Biochemist: What surface does this nanobody cover on its target, a YCII-related domain-containing protein from Streptosporangiaceae?

The target sequence: MRYLVSVIDDKSNPGSTDRQPAISAFNERLIAEGYWVFAGGLADTDAATVIDNRGEQAVFSDGPFVESKEYLAGVWVWEAPDLDVALKLAAEASKVCDRKIEVRPFQ

The starting nanobody: QVQLQESGGGLVQPGGSLRLSCAASGFTGNLLLMGWFRQAPGKEREFVAASSWSGGNTNYADSVKGRFTISTDNAKNTVYLQMNSLNSGDTAVYYCAADLGFLGDLSDEDNYTYWGQGTQVTVSS

Co-folded model of the target and the binder:
């Protein structure tokens, strides 16, 4: 089963900036154990664009779809046998990243 | 293991151009970060340019901004450095670097796990 695993940062309580080597080592383990499908860091929220074309004309708005102190800094997609395995890995990922992690199953 | 191989170095006159390539192999997933560093004789290695693999996040050293362009080709697992308006200060061994992390400072060489062996660029009249 696949899971969207989101790394959450906080403008008022940012995670440590020295985590890159630990994240790289964790990703090597995910690859070796067959959990890794995809990962990517995200640009800052000021690089986001919201498009709403549900009305008569399209509306393009700069910035994130909601103003928040918390935002996505990066994402993984994992292939894991079940949610229990995904949550155990996510607990490790939270320490590795020094950030909150959200696990959300794909349908 | 990820292996990086640089190519495209050589001798060029001032004002000339070169395109460096870095091919990644030995990896079944996506690299997340690719960077270029350089080391001139008698100097410390310095940051040149970096890109996220998606190309959505790029960074350049001030000394090359506007002259150098980093780009990626996902189908070939290759990153490029287009170097224009070269001058003698660009003479160095250029190293490709890569990593599997995605939350660090792109310009910090300590954030890169994998390194190529380097390609020489010489700018002289």
């Amino acid at each position: 089963m696949r899971y969207l695993v989101s790394v959450i940062d906080d403008k008022s309580n940012p995670g440590s900036t020295d985590r890159q080597p630990a994240i790289s080592a964790f990703n090597e383990r995910l690859i070796a154990e067959g959990y890794w499908v995809f990962a990517g860091g995200l640009a800052d929220t000021d690089a986001a664009t919201v498009i709403d074309n549900r009305g008569e004309q399209a509306v393009f708005s700069d910035g994130p779809f909601v103003e928040s102190k918390e935002y996505l800094a990066g994402v993984w997609v994992w292939e894991a046998p079940d949610l229990d395995v995904a949550l155990k890995l996510a607990a490790e990922a939270s320490k590795v990243c020094d950030r909150k992690i959200e696990v959300r199953p794909f349908q | 293991q990820v292996q990086l191989q640089e190519s495209g170095g050589g001798l060029v006159q001032p004002g000339g151009s070169l395109r460096l390539s870095c091919a990644a192999s030995g990896f079944t997933g996506n690299l997340l970060l690719m960077g270029w560093f350089r080391q001139a004789p008698g100097k410390e290695r310095e940051f040149v340019a970096a890109s996220s693999w998606s190309g959505g996040n790029t960074n350049y050293a001030d000394s090359v901004k506007g002259r150098f362009t980093i780009s990626t080709d996902n189908a070939k697992n290759t990153v490029y450095l287009q170097m224009n308006s070269l001058n003698s200060g660009d003479t160095a061994v250029y190293y490709c670097a890569a990593d599997l992390g995605f939350l660090g400072d792109l310009s910090d060489e300590d954030n890169y796990t994998y390194w190529g062996q380097g390609t020489q660029v010489t700018v002289s009249s």

Structural biologist: It covers one face of a helix and the neighbouring strands and loops. The binder's CDR3 loop runs along the target helix from Gln20 to Glu28 and reaches the strands, while CDR1 meets target Ile31, Trp36 and Ala39. Numbering is sequential along each chain, not by an antibody scheme. Every structure, gain, loss and tie here is computed rather than measured.

Biochemist: Take the starting design as the reference, replaced whenever a variant does better. Suppose it had methionine in place of Leu100 and aspartate in place of Gly101. Would it bind more poorly?

Structural biologist: Yes, that is the prediction. Binder Leu100 rests against target Ser24 and Glu28, and the backbones of positions 100 and 101 hydrogen-bond to target Asn27 and Gln20, respectively. The variant cannot be placed reliably, so its contacts are unknown.

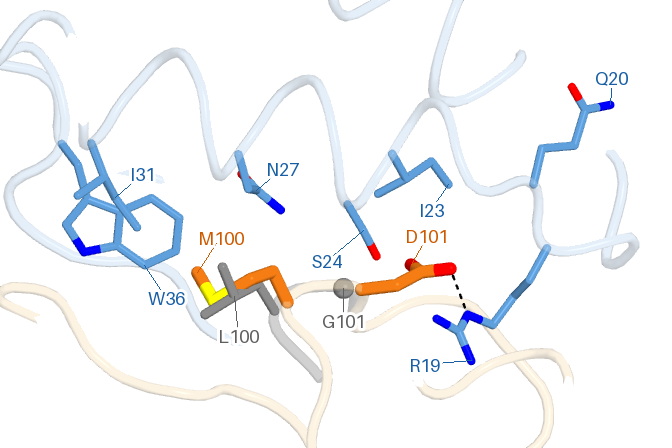
Methionine in place of Leu100 and aspartate in place of Gly101, with old side chains gray, new ones orange, and target residues including Gln20, Ser24 and Asn27 blue. Each close-up shows one of several predicted models, with close polar atoms joined by dashes; the text goes by what most predictions agree on, which may be fewer bonds.

Biochemist: Suppose lysine were introduced in place of Tyr114. What would happen to binding?

Structural biologist: Little change is predicted, so tyrosine stays. Its hydrogen bond to target Glu28 becomes a salt bridge from lysine, suggesting that either partner suits that carboxylate.

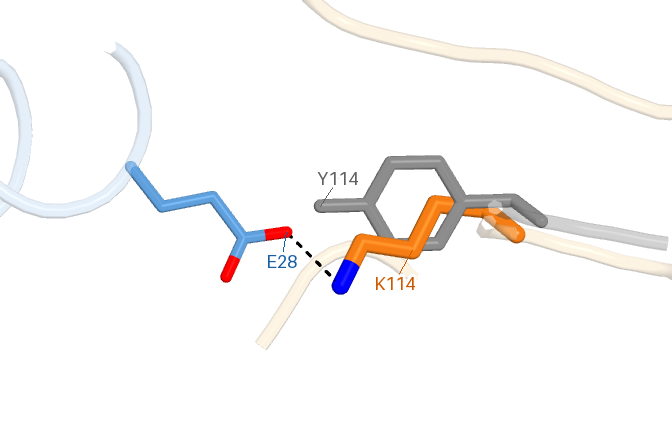
Lysine in place of Tyr114, beside target Glu28.

Biochemist: With lysine in place of Gly101 and valine in place of Phe102, would the binder lose grip?

Structural biologist: Yes, its predicted grip loosens sharply. Binder Phe102 lies over target Ala39, Gly40, Gly41 and Gly74, where the lack of bulky side chains leaves room for a ring. Valine probably covers this poorly, but no dependable pose emerges, and lysine may also contribute.

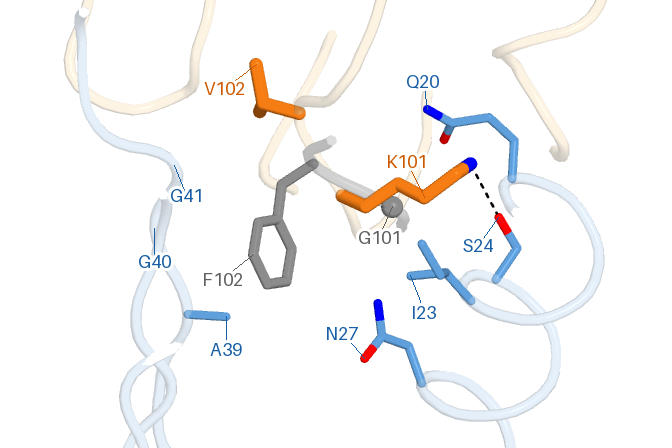
Lysine in place of Gly101 and valine in place of Phe102, near target Gln20, Ala39, Gly40 and Gly41.

Biochemist: Is a variant with histidine in place of Asn30 and glutamine in place of Leu32 a weaker or stronger partner?

Structural biologist: Stronger, by prediction, and it becomes the reference. In CDR1, histidine keeps asparagine's contact with target Trp36 and adds Ile31. Glutamine sits against target Ala39 as leucine does, but its amide also hydrogen-bonds to that residue's backbone. Either gain could explain the result. Other contacts shift too: binder Phe27 gains target Glu28, while binder Phe102 loses target Trp76 and its backbone bond to Gln20.

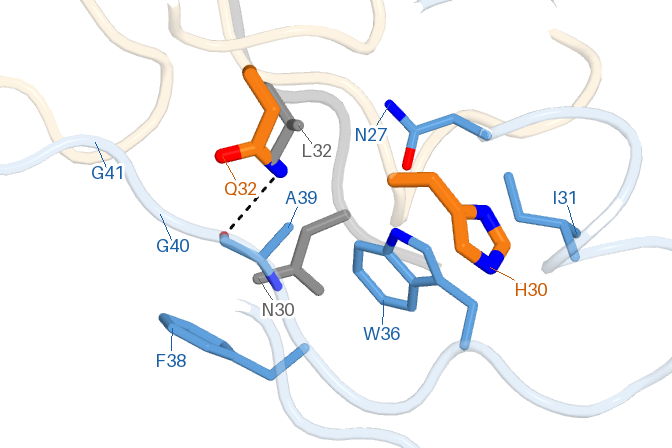
Histidine in place of Asn30 and glutamine in place of Leu32, near target Ile31, Trp36 and Ala39.

Biochemist: How does phenylalanine in place of both Leu33 and Leu100 affect the favourability of binding?

Structural biologist: The computed favourability drops steeply. Binder Leu33 only grazes target Gln20, whereas Leu100 fits against target Asn27, Glu28 and Ile31. Larger rings may crowd the helix, though there is no trustworthy structure to confirm it.

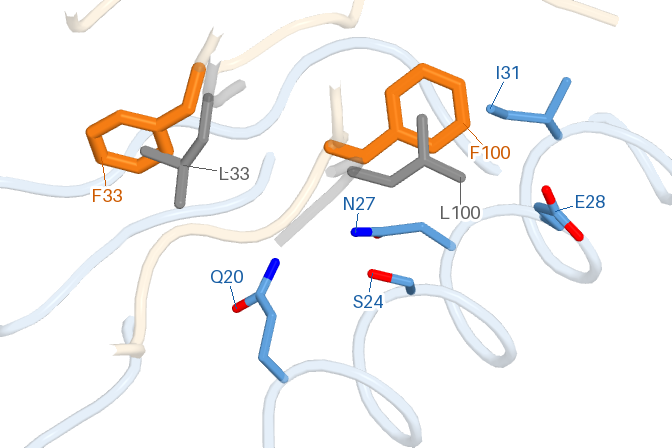
Phenylalanine in place of Leu33 and Leu100, near target Gln20, Asn27, Glu28 and Ile31.

Biochemist: Compare the reference with a variant carrying valine in place of His30 and histidine in place of Leu103. Which binds more tightly?

Structural biologist: The reference, by a wide predicted margin. Its His30 touches target Ile31 and Trp36, and its Leu103 nestles among target Val7, Ile23, Cys97 and Arg99. Polar histidine may suit that largely nonpolar site badly, but the variant's placement is uncertain, and either substitution could be responsible.

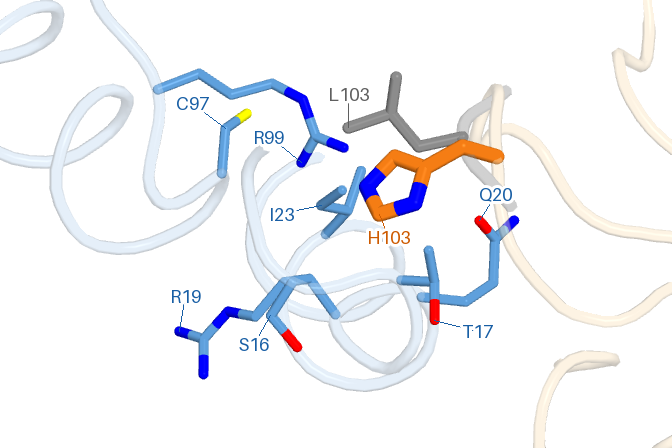
Histidine in place of Leu103, near target Ile23, Cys97 and Arg99.

Biochemist: Suppose arginine were present in place of Leu106. Would that make a poorer binder?

Structural biologist: Yes, a poorer one is expected. Neither residue holds a lasting contact with the target from this CDR3 position. Binder Asn111 loses a backbone hydrogen bond to target Gln20, so the effect may be indirect; the contacts say little more.

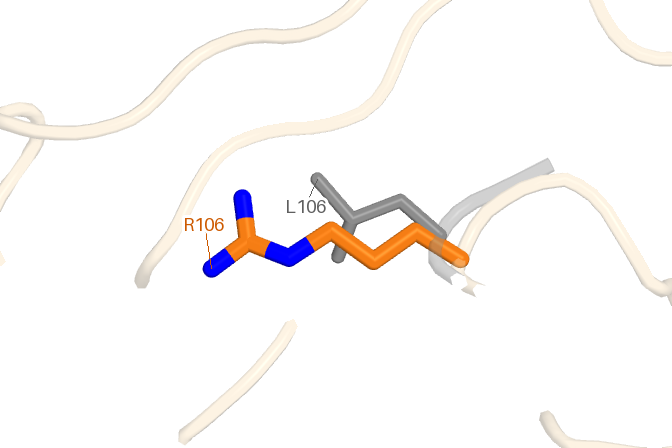
Arginine in place of Leu106, with no target residue close enough to draw.

Biochemist: What would happen with alanine in place of Thr28 and serine in place of Leu33?

Structural biologist: Binding is predicted to improve, and both substitutions join the reference. Position 28 has no persistent target contact before or after, and serine gives up leucine's faint touch on target Gln20. Binder Phe102 regains target Trp76. Smaller CDR1 side chains might let CDR3 settle better, but their own contacts do not explain the gain.

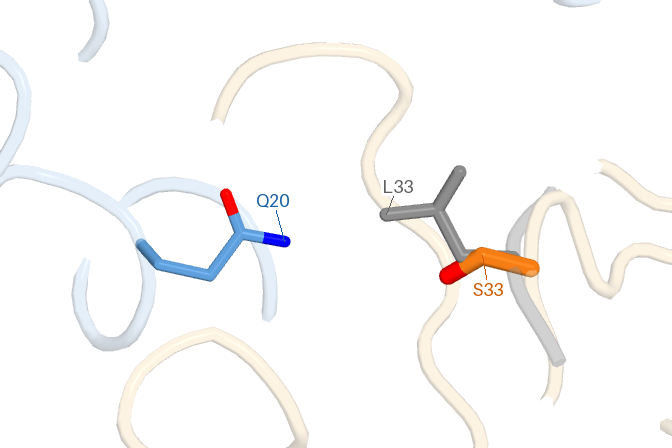
Serine in place of Leu33, with target Gln20.

Biochemist: Would phenylalanine in place of both Asp99 and Leu103 cost the binder its grip?

Structural biologist: Yes, the modelled grip is far looser. Binder Asp99 hydrogen-bonds to target Gln20 and Ser24, whereas phenylalanine merely leans on Gln20. Binder Thr113 also loses its bond to target Ser24. The ring at 103 keeps target Ile23 and Arg99 and trades Cys97 for Val7 and Ala73. New backbone hydrogen bonds appear, but apparently cannot offset the losses.

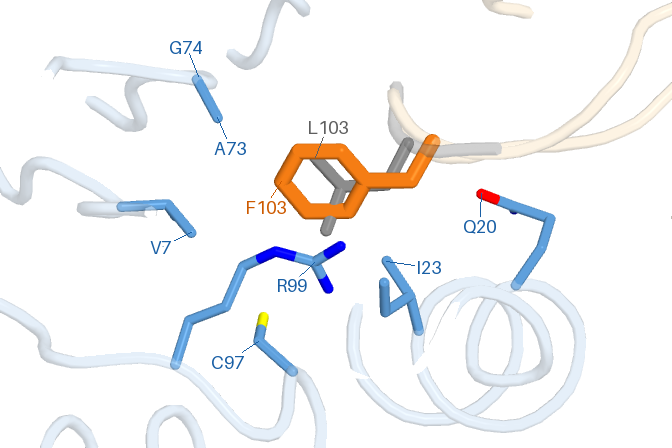
Phenylalanine in place of Leu103, among target Val7, Ile23, Ala73 and Arg99.

Biochemist: Does proline in place of Gly29 make a weaker or stronger partner?

Structural biologist: Stronger, the prediction suggests, and proline is carried forward. Glycine just brushes target Trp36, proline makes no stable contact, and binder Leu103 loses target Cys97, so contacts do not account for it. Proline restricts the backbone and may hold CDR1 in a shape suited to binding.

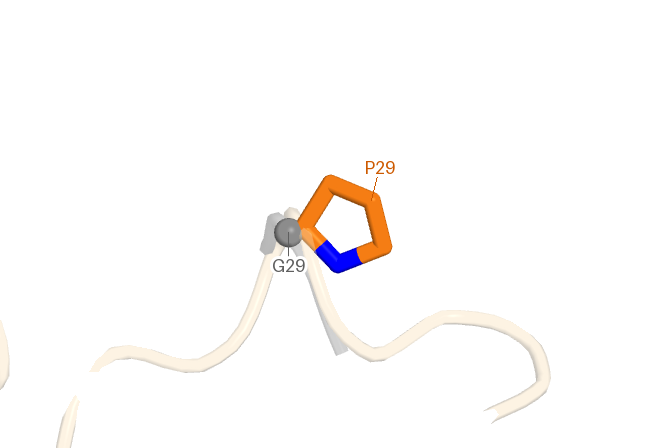
Proline in place of Gly29, with no target residue near enough to show.

Biochemist: How is the favourability of binding affected by valine in place of Leu103 and glutamate in place of Gly104?

Structural biologist: It is predicted to fall a long way. Leucine contacts target Ile23, Ala73 and Arg99 and makes a backbone hydrogen bond to Gln20; the shorter valine hardly reaches Gln20. Glutamate, replacing a glycine with little contact, meets target Thr17 and forms a salt bridge with Arg99. That seems insufficient compensation, especially as binder Leu100 and Gly101 lose their backbone bonds to the helix.

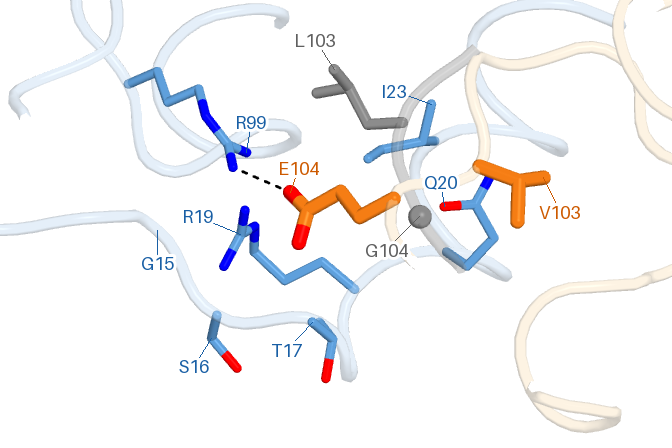
Valine in place of Leu103 and glutamate in place of Gly104, near target Thr17, Gln20, Ile23 and Arg99.

Biochemist: Which binds more tightly, the reference or a variant with glycine in place of Phe102?

Structural biologist: The reference is computed to bind far more tightly. Its ring spans target Val7, Ala39, Gly40, Gly41, Gly74 and Trp76, while glycine only skims Gly41. Binder Gln32 and Leu100 also lose hydrogen bonds, suggesting that the ring anchors the surrounding interface.

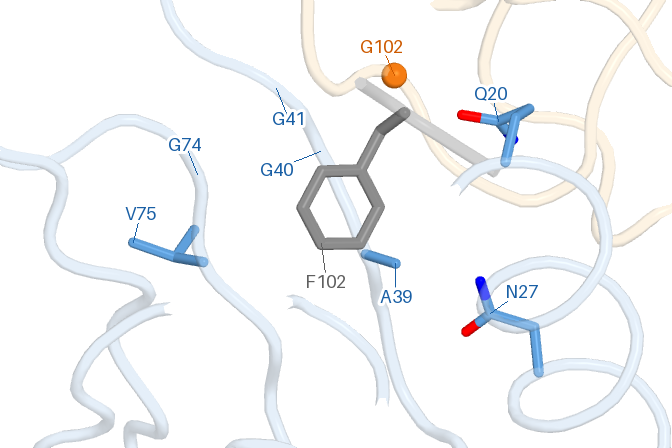
Glycine in place of Phe102, near target Ala39, Gly40, Gly41 and Gly74.

Biochemist: Suppose the binder had threonine in place of Asp110 and alanine in place of Tyr114. Would it be poorer?

Structural biologist: Yes, much poorer in the prediction. Position 110 scarcely meets target Pro21 either way, but alanine loses tyrosine's hydrogen bond and packing with target Glu28. Since lysine is tolerated there, leaving Glu28 without that partner is a plausible cause, although threonine's effect cannot be separated.

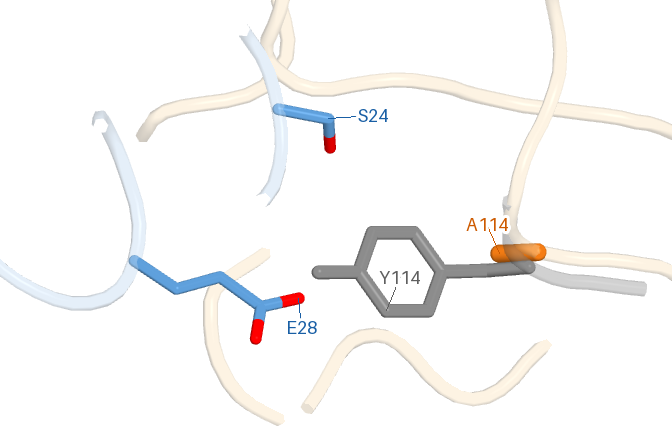
Alanine in place of Tyr114, with target Ser24 and Glu28.

Biochemist: What would happen to binding with serine in place of Leu100 and glutamine in place of Leu103?

Structural biologist: It is expected to weaken greatly. Binder Leu100 covers the target helix around Ile31, and Leu103 lies against target Ile23 and Ala73. Polar replacements presumably sacrifice that hydrophobic packing, though the variant has no convincing pose to inspect.

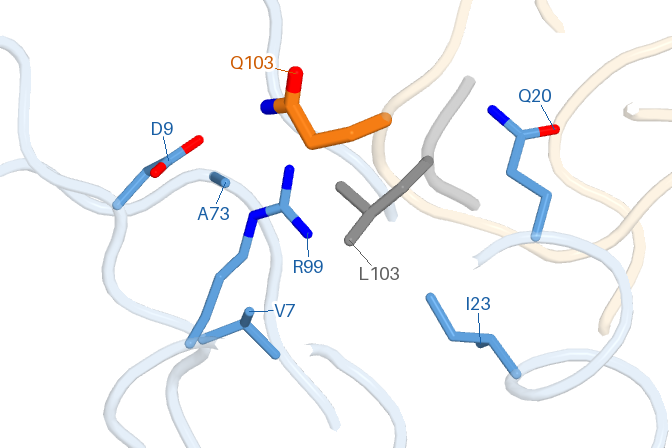
Glutamine in place of Leu103, near target Ile23, Ala73 and Arg99.

Biochemist: With aspartate in place of Phe102, would the binder lose grip?

Structural biologist: Yes, a great deal of its predicted grip, and no reliable bound arrangement emerges. The ring's patch on the target strands offers no positive charge, so burying a short carboxylate there would probably be costly.

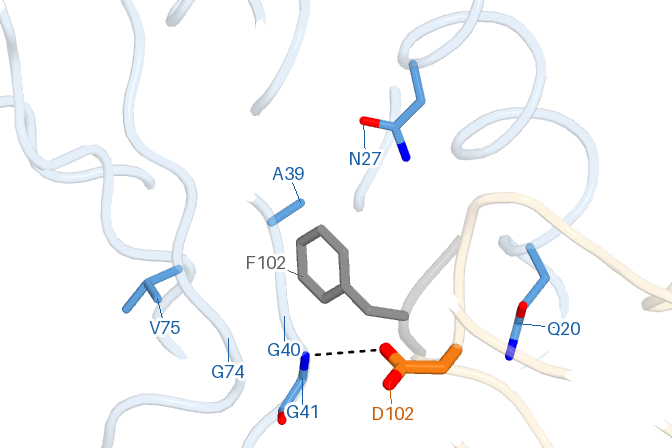
Aspartate in place of Phe102, near target Ala39, Gly40, Gly41 and Gly74.

Biochemist: Is the variant with leucine in place of Phe102 a weaker or stronger partner?

Structural biologist: Much weaker, as modelled. Leucine retains target Ala39, Gly40 and Trp76 but misses Val7, Gly41 and Gly74, and binder Gly101 loses its backbone bond to target Gln20. Hydrophobicity alone seems inadequate without the ring's reach and flat face.

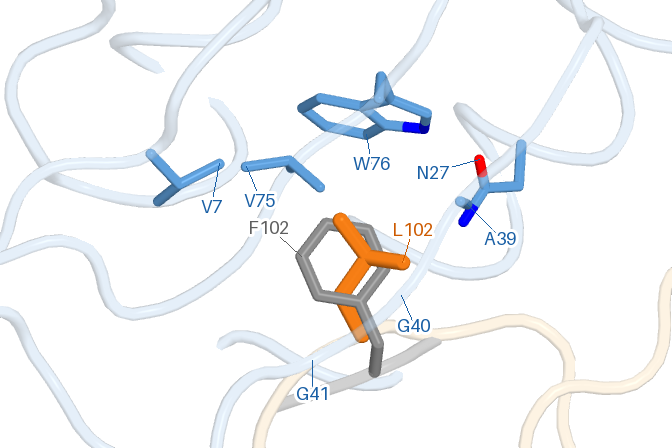
Leucine in place of Phe102, near target Val7, Ala39, Gly40 and Trp76.

Biochemist: How do tyrosine in place of Phe102 and isoleucine in place of Leu103 affect the favourability of binding?

Structural biologist: The computed favourability goes down sharply, and the variant's contacts cannot be assigned with confidence. Tyrosine's hydroxyl may find no room against the target strands, or isoleucine's branching may fit poorly beside target Ile23. Neither can be singled out.

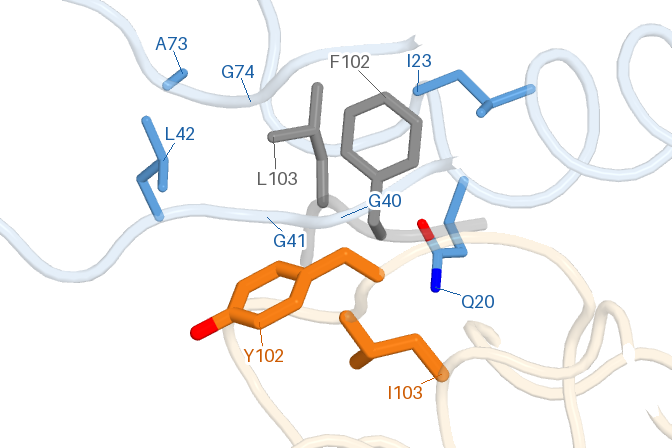
Tyrosine in place of Phe102 and isoleucine in place of Leu103, laid onto the reference pose near target Ile23, Gly41, Ala73 and Gly74.

Biochemist: Which design comes out best overall?

Structural biologist: The one with alanine in place of Thr28, proline in place of Gly29, histidine in place of Asn30, glutamine in place of Leu32 and serine in place of Leu33, all in CDR1. It is predicted to bind far better than the start, with moderate confidence in its interface.

Its sequence: QVQLQESGGGLVQPGGSLRLSCAASGFAPHLQSMGWFRQAPGKEREFVAASSWSGGNTNYADSVKGRFTISTDNAKNTVYLQMNSLNSGDTAVYYCAADLGFLGDLSDEDNYTYWGQGTQVTVSS

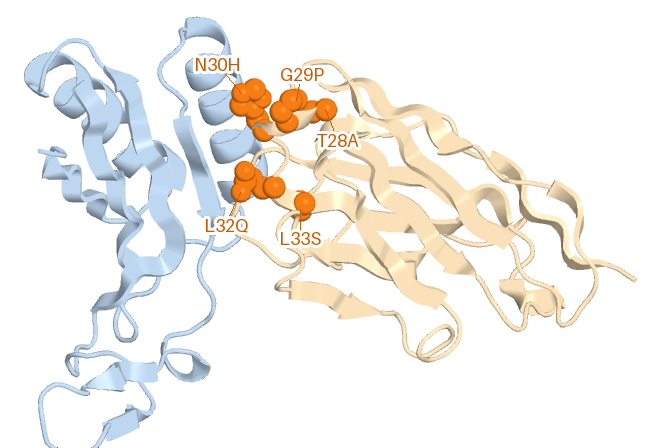
The final complex, with the target pale blue, the binder pale orange and side chains that differ from the start as orange spheres.

Biochemist: So what does this target want from a binder?

Structural biologist: The predictions favour a hydrophobic centre in CDR3: phenylalanine at 102 over the target's glycine-rich strands, leucine at 103 beside target Ile23, and leucine at 100 along the helix. The case for phenylalanine is firmest, because the leucines change only alongside other substitutions.

Around that centre, they favour polar partners for the helix: binder Asp99 and the Gly101 backbone for target Gln20, binder Asp99 and Thr113 for target Ser24, and tyrosine or lysine at 114 for target Glu28. In CDR1 they favour Pro29, His30 together with Gln32, and the small pair Ala28 and Ser33.

They argue against shrinking or charging binder position 102, making both central leucines polar, putting arginine at 106, and accepting an extra salt bridge at the expense of the central packing.